# A Nanobody Against a START-like Domain Protein

A lone phenylalanine, in a loop crowded with aspartates and glutamates, was the landmark of this binding site. It belonged to a START-like domain-containing protein from Bacteroidota, and the binder facing it was a nanobody of 116 residues. All structures and outcomes here came from a structural model, so they are plausible predictions that have not been checked by experiment.

The target, possibly one domain of the full protein: MDRKKFKVEFLFRASPKIVYSFLSTPDNLTRWFCDDCNLVDGQFSFDWEGNEEIAFLLESQEDSYLRLQWEDFPDEYLEYKMSRSEVTAETILEITAFCDEDEVEEEKDFWATQMESLRRAMGG

The starting nanobody: EVQLVESGGGLVQPGRSLTLSCAASGFTFSSYVMGWYRQAPGKQRELVAAITGGSTNYADSVKGRFTISRDNAKNSIYLQMNSLRPEDTALYYCAAGRIGNRFIYWGQGTQVTVSS

Modelled complex:
């Protein structure tokens, strides 16, 4: 199965600064993304149901951009871009990730569920 | 269609060994995190062992006794369970998940019973 890069976008009332903090700090990440999290010297450790996965923070720009590289799948990454809509003043969060070619729509639906959890964690 | 099929469970005496197998299909096996979870009656499901591309993770209660392994050519994972104890009695599930996420695919489970 070929691995495919895909993008999805979501809108938030929270500012890019608030969204960025919920994507980048361990205390905030555990409120929506994972069960436990640590960040040491640019290395995230994420725990889901007792299983730990390591990601390296490759690039970041405060309040606008993050890219994480998975330790065990170094050709793949998780990327977040944040900007403000000129029309609505909402934050646009673009997510870039990878999945099997035949799972793209399922993966987009999964991200929609995750983004609802993020929205709730930020206070609505 | 994703399928995870466990086998190798059974009734064994304390101190004996078992090997569990899980055959997977319907996804790019080498790109998924694979794991074994177990659930005893009245308890929550818990991680036993997980394996990614190059890393393994074990519950503290099984470290040194259990070994997870992966054969990408056969789309299979294995759990070698040595020095079994009565508290290892549970329904053991094979699980698969995407990198950076919780496990989303689950097998039907295979029963392991450790009793005199």
């Amino acid at each position: 199965m070929d691995r495919k890069k895909f993008k999805v976008e979501f809108l938030f009332r929270a500012s890019p600064k608030i969204v960025y903090s919920f994507l980048s700090t361990p205390d905030n990440l555990t409120r929506w993304f994972c069960d436990d999290c640590n960040l040491v010297d640019g290395q995230f450790s994420f725990d889901w149901e007792g299983n730990e996965e390591i990601a390296f923070l490759l690039e970041s720009q405060e309040d606008s951009y993050l890219r994480l590289q998975w330790e065990d799948f170094p050709d793949e990454y998780l990327e977040y871009k944040m900007s403000r809509s000129e029309v609505t003043a909402e934050t646009i969060l673009e997510i870039t990730a990878f999945c099997d070619e035949d799972e793209v729509e399922e993966e987009k639906d999964f991200w929609a569920t995750q983004m609802e959890s993020l929205r709730r964690a930020m206070g609505g | 269609e994703v399928q995870l099929v466990e086998s190798g469970g059974g009734l064994v005496q304390p101190g004996r060994s078992l090997t569990l197998s899980c055959a997977a299909s319907g996804f790019t096996f080498s790109s998924y995190v694979m794991g074994w979870y177990r659930q005893a009656p009245g308890k929550q499901r818990e991680l036993v062992a997980a394996i990614t591309g190059g890393s393994t993770n074990y519950a503290d209660s099984v470290k040194g006794r259990f070994t997870i392994s992966r054969d990408n050519a056969k789309n299979s994972i294995y759990l070698q369970m040595n020095s079994l104890r009565p508290e290892d009695t549970a329904l053991y599930y094979c699980a698969a998940g995407r990198i950076g996420n919780r496990f989303i695919y689950w097998g039907q489970g295979t029963q392991v019973t450790v009793s005199s």

Numbering ran sequentially along each chain, with no antibody scheme. Our phenylalanine was target F73, in the loop from E71 to E76. The site also included a stretch from W48 to E53 and a helix carrying E103, E106, E107 and F110. Each mutant was built on the best design so far and compared with it.

## The CDR loops and the acidic surface

We begin with Y32R, in CDR1, where the tyrosine made a hydrogen bond to target E103. Predicted affinity decreased sharply. The model could not place the mutant reliably, so there were no new contacts to inspect. Apparently an acidic neighbor was not enough to make arginine suitable.

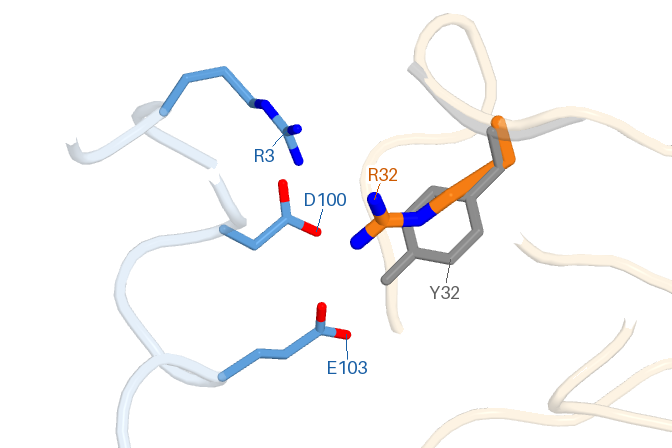
Y32R overlaid on the earlier pose near target R3, D100 and E103, with the old side chain gray, the new one orange and target residues blue. Each close-up shows one of several predicted models, with close polar atoms joined by dashes; the description keeps to bonds found in a majority of the models.

I99G/F103P changed two CDR3 residues: I99, which rested against target E53, W70 and F73, and F103, which lay on target N51. The pair was predicted to weaken binding greatly. No dependable pose emerged. Lost hydrophobic surface or an altered loop backbone could have been responsible.

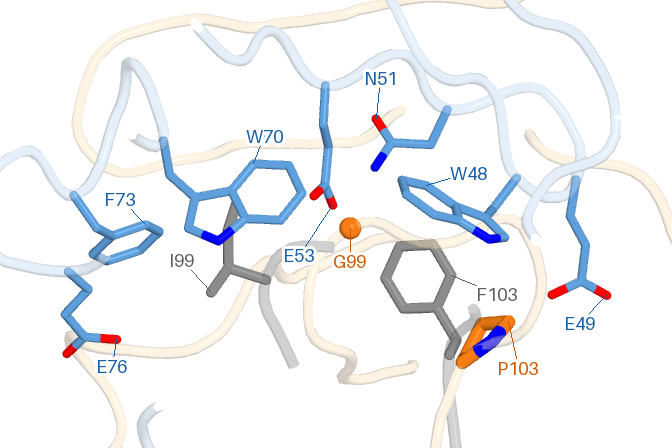
I99G/F103P overlaid on the earlier pose, with target N51, E53, W70 and F73.

N57Y/I99W enlarged that same isoleucine and replaced a CDR2 asparagine that hydrogen-bonded to the backbone of target G50. This was expected to hurt badly, and the nanobody's placement was again uncertain. Tryptophan may have been too bulky beside target W70 and F73, although the tyrosine could also have mattered.

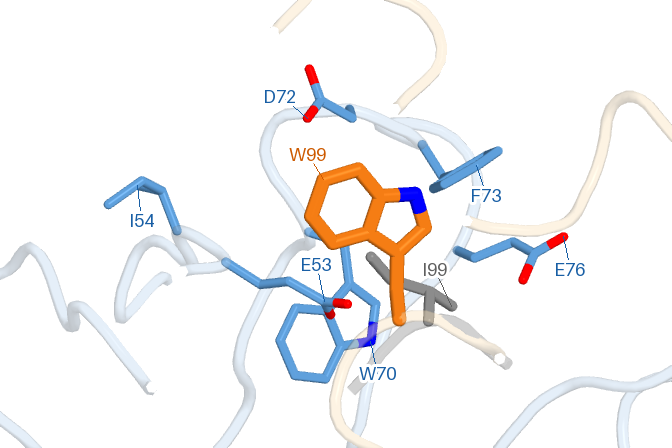
I99W overlaid on the earlier pose, among target E53, W70 and F73.

A50Q lengthened a small CDR2 side chain that touched target N51. Predicted affinity stayed about the same, and alanine was retained. The glutamine hydrogen-bonded to N51, while a shift in pose added CDR1 contacts with target R3 and D100 and removed framework contacts with target E49. Gains and losses probably canceled.

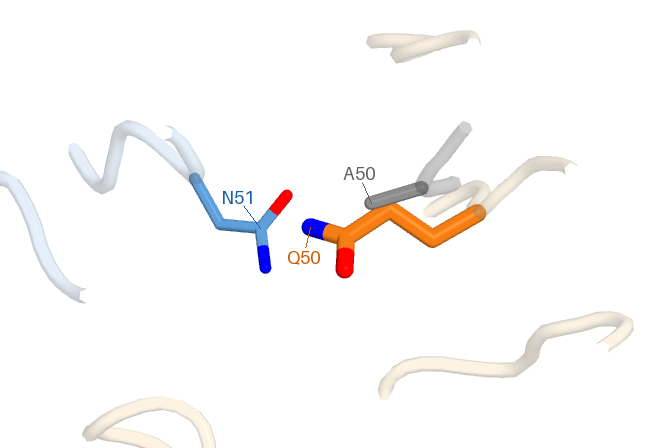
A50Q beside target N51.

## CDR1 and the surroundings of F73

S31Y/G54K/I104D reached into all three loops. Binder S31 grazed target R3 and F73, G54 grazed target D72, and I104 had no lasting partner. Together the mutations were predicted to strengthen binding, and all were carried forward.

Y31 now lay against R3 and F73, while K54 and D104 added no firm contact, and binder R98 lost its salt bridge to target E103. The aromatic ring was the likeliest contributor, though it was not tested alone.

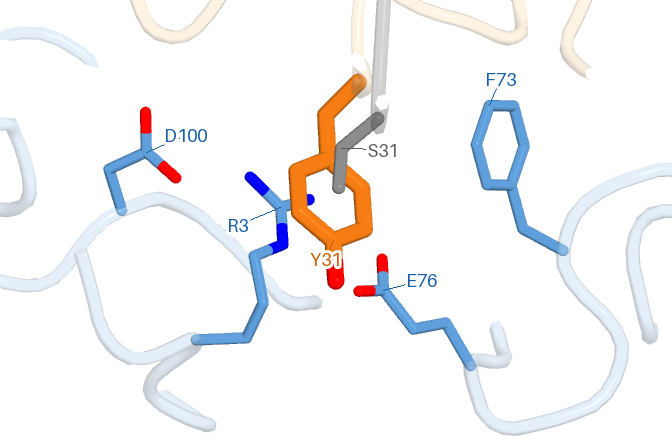
S31Y with target R3, F73, E76 and D100.

Next came T28K/R102V. In CDR1, T28 hydrogen-bonded to target D100; in CDR3, R102 formed a salt bridge with target D35 and leaned on W48. The result was a large decrease in predicted affinity. The lysine turned to target M1, and the valine kept only W48. Giving up two acidic partners plausibly explained the cost.

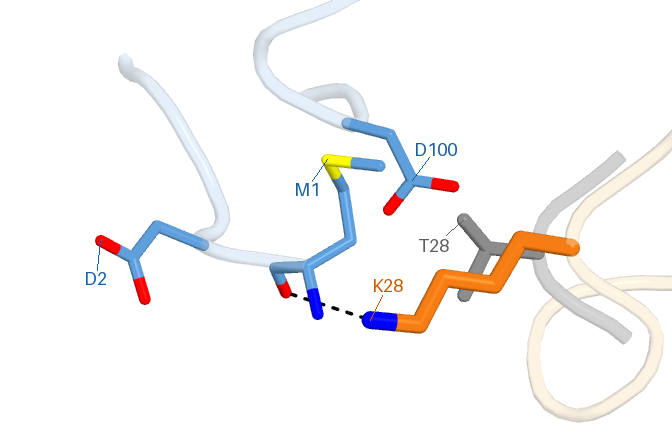
T28K with target M1, D2 and D100.

Y31D/Y32S exchanged two CDR1 tyrosines, the first lying on target R3 and F73, the second by now only brushing target E103. The change was predicted to destabilize the complex severely. With no trustworthy pose, one could only suspect that the rings were missed, or that aspartate was unwelcome near so many acids.

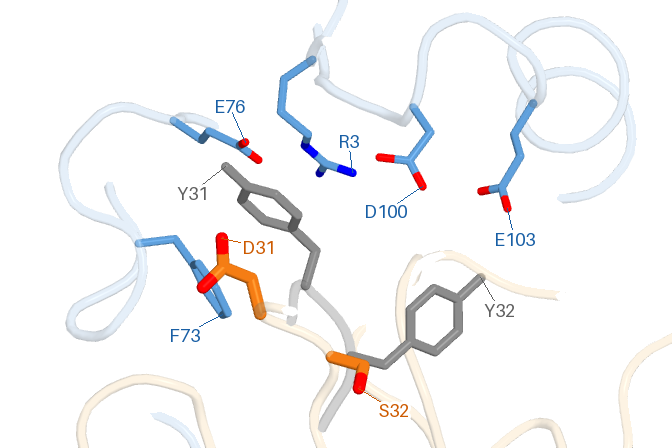
Y31D/Y32S overlaid on the earlier pose, near target R3, F73 and E103.

G53P replaced a CDR2 glycine that only just reached target F73. It was predicted to diminish binding. Proline made fuller contact with F73, but binder A50 and N57 lost contacts with target N51 and E52. A stiffer backbone may have favored one part of CDR2 at the expense of another.

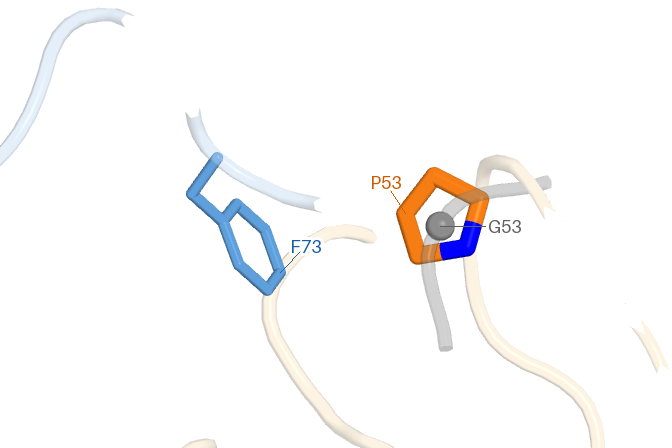
G53P next to target F73.

Back in CDR1, V33Y altered a valine in faint contact with target N51 and E53. Predicted affinity increased, and this became the best design so far. The tyrosine spread across target E53, D72 and F73, presumably filling space that valine could not. The pose also shifted, adding contacts from binder T28 and Y32 to target R3 and D100 while releasing target E49 from the framework.

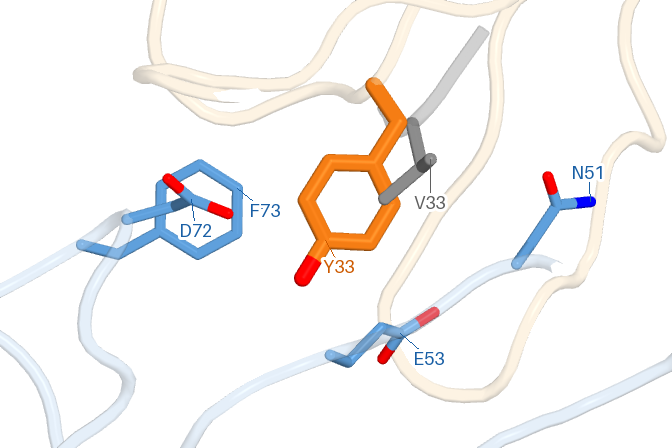
V33Y with target N51, E53, D72 and F73.

Y33I/K54R replaced that tyrosine along with the CDR2 lysine, which touched target E71 and bonded through its backbone to D72. The combination was expected to hurt. Isoleucine reached only E53, arginine settled against target D72 and P74, and the pose moved again. The shorter reach at position 33 was a likely cause, though the two mutations could not be separated here.

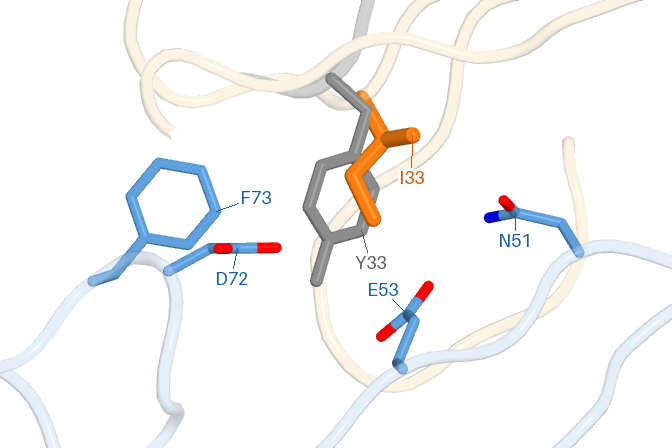
Y33I with target E53, D72 and F73.

## CDR2, CDR3 and the ground between W48 and the helix

Y33I/N57K/N101P combined the same isoleucine with changes to two asparagines. Binder N57 hydrogen-bonded to target G50 and N51, while N101, in CDR3, touched target W48 and bonded to N51 and E53. Predicted affinity fell steeply. K57 held on to G50, but I33 and P101 scarcely met the target. Several losses probably added up, including the hydrogen bonds that proline could not donate.

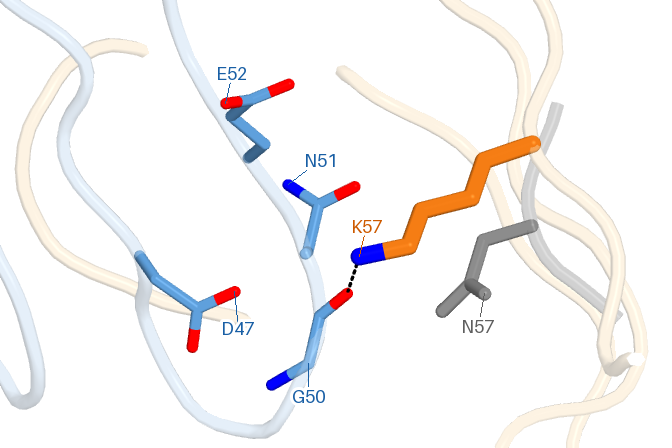
N57K with target G50, N51 and E52.

S55H/N101H put histidines at a CDR2 serine with no regular partner and at the asparagine beside target W48, N51 and E53. This mutant was predicted to stabilize the complex, and both mutations were kept.

H55 hydrogen-bonded to target D72, while H101 bonded to target E107 and rested against F110. Framework residues Y37 and R45 also regained target E49, although a few other contacts lapsed. Histidine's flat, hydrogen-bonding ring seemed suited to this mix of acids and aromatics, but neither mutation could claim the gain alone.

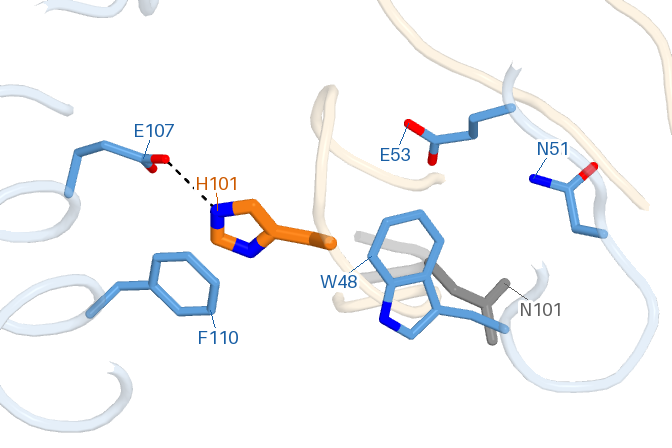
N101H with target W48, N51, E107 and F110.

H101P then changed only the histidine lying against target E107 and F110. It was predicted to weaken binding substantially. Proline sat by target W48 and N51 instead, and binder Y37 let go of target E49. This suggested that the histidine's hold on the helix mattered, although proline may also have distorted the loop.

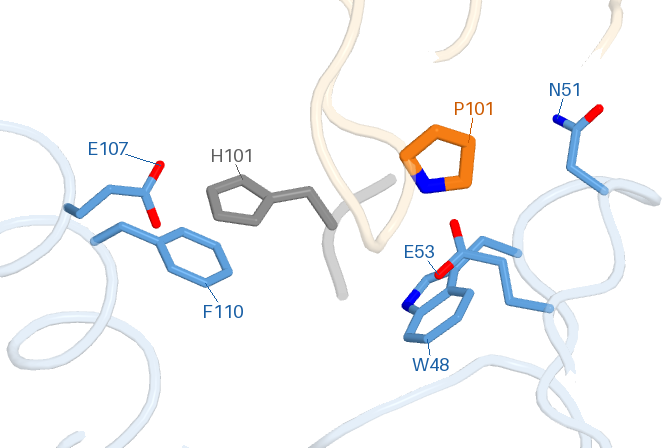
H101P with target W48, N51, E107 and F110.

## The acidic loop and the acidic helix

In S30Y/Y31R/T52I, binder S30 had skimmed target F73, Y31 had covered target R3, F73, D75 and E76, and T52 had hydrogen-bonded to target D72. A large drop in predicted affinity followed. R31 formed salt bridges with D75 and E76 but came close to the positive R3. I52 touched D72 and F73 without the hydrogen bond, and Y30 added little. Repulsion and lost bonds may have outweighed the new charge pairs.

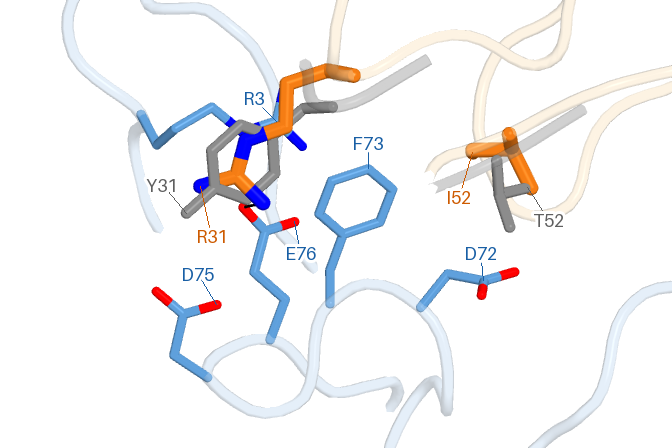
Y31R/T52I with target R3, D72, F73, D75 and E76.

K54R/H101P altered the lysine, now bonded to the backbone of target E71 and touching D72, plus the histidine on target E107 and F110. It was predicted to diminish binding markedly. Arginine stayed with E71 and D72, while proline lay by target W48 and E53. Since proline alone had been so costly, it probably accounted for this result too.

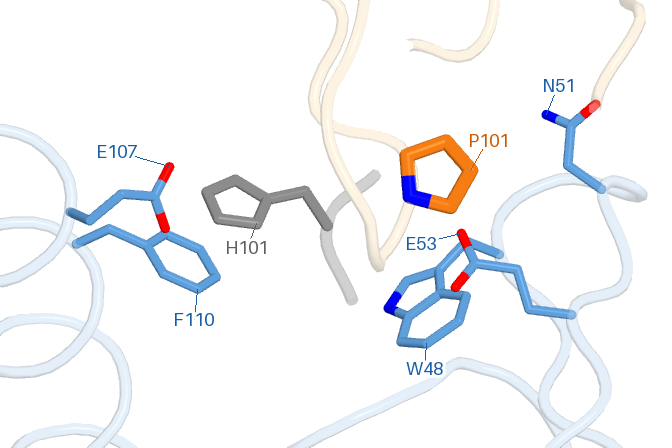
H101P among target W48, E53, E107 and F110.

F27Y/R98Y/Y105L involved one CDR1 residue and two in CDR3. F27 lightly touched target M1 and D100, R98 formed salt bridges with target E106 and E107, and Y105 hydrogen-bonded to target E103. The trio was expected to hurt considerably. Y27 met M1, Y98 bonded to D100 and E103, and L105 found no steady partner. Neutral hydrogen bonds were perhaps a poor substitute for a positive charge facing this helix.

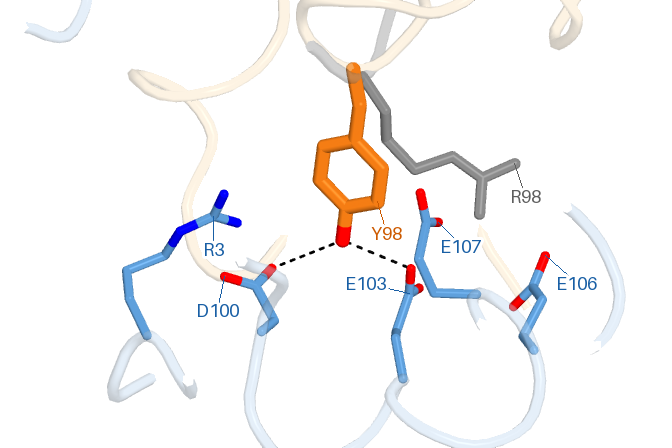
R98Y with target D100, E103, E106 and E107.

## Around target E53

G100K added a long side chain to a CDR3 glycine whose backbone bonded to target E53. The mutation was predicted to destabilize the complex greatly. Yet the lysine kept that bond, formed a salt bridge with target E107, and touched target F33, W48, W70, F110 and W111. Those contacts did not explain the result. Burying a charge among aromatics may have been costly, and binder Y31 and Y37 lost contacts elsewhere.

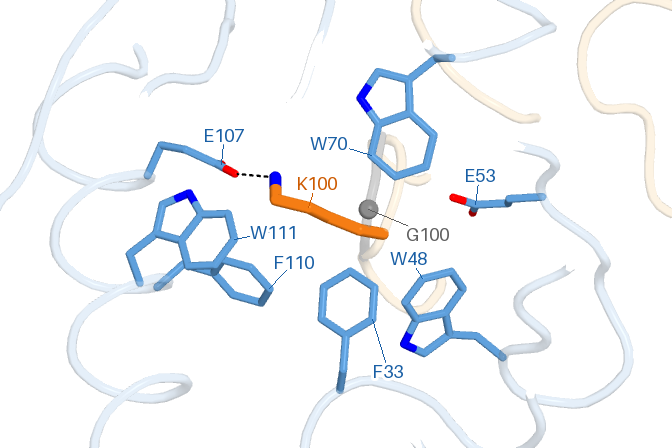
G100K among target F33, W48, E53, W70, E107, F110 and W111.

Y33I, on its own, replaced the tyrosine resting on target E53 and F73. Predicted affinity decreased by a wide margin. Isoleucine kept E53 but missed F73, and its CDR1 neighbors T28, Y31 and Y32 also lost contacts. The ring therefore seemed both to reach F73 and to help seat the loop.

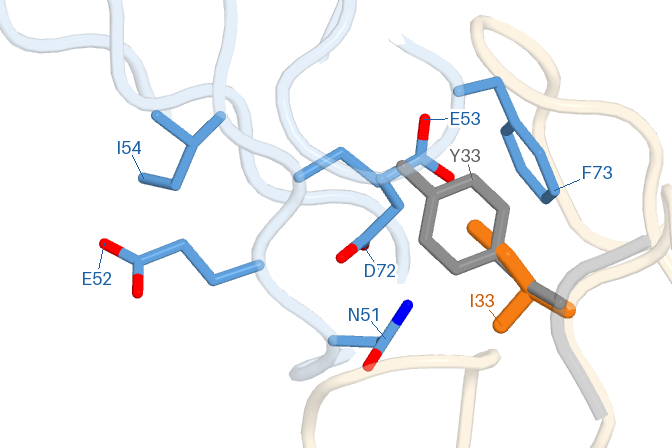
Y33I beside target E53, D72 and F73.

## The whole interface

The best design overall was the one completed by S55H/N101H. It carried S31Y/V33Y/G54K/S55H/N101H/I104D, had a confidently modelled interface, and was predicted to bind far more strongly than the starting nanobody.

Its sequence: EVQLVESGGGLVQPGRSLTLSCAASGFTFSYYYMGWYRQAPGKQRELVAAITGKHTNYADSVKGRFTISRDNAKNSIYLQMNSLRPEDTALYYCAAGRIGHRFDYWGQGTQVTVSS

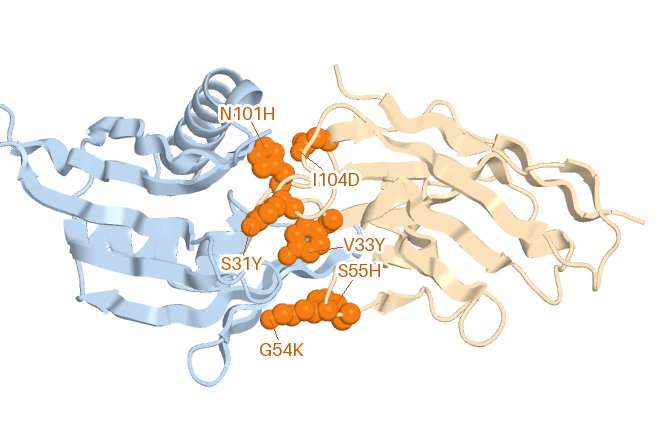
The final complex, with the target pale blue, the binder pale orange and side chains that differ from the start as orange spheres.

So what did this target want from a binder? Around target F73, the predictions favored tyrosines at binder positions 31 and 33, with the clearest evidence for 33, and a medium-sized hydrophobic residue at 99. Against the helix, they favored a positive charge at 98 and a hydrogen-bonding ring at 101. The remaining acids were met by polar partners: binder T28 and Y32 for target D100, Y105 for target E103, T52 and H55 for target D72, and R45 and R102 for target E49, with R102 also reaching D35. Many of these were changed only in combination, and R45 never, so their individual worth stayed uncertain.

The predictions favored leaving glycine at binder positions 53 and 100, and avoiding proline at 101 and isoleucine at 33. They also argued against adding positive charge simply because the surface was acidic, as arginine at 32 and lysine at 100 showed. The side chains they preferred were mostly flat, polar rings that could lie against an aromatic residue while sitting comfortably among acids.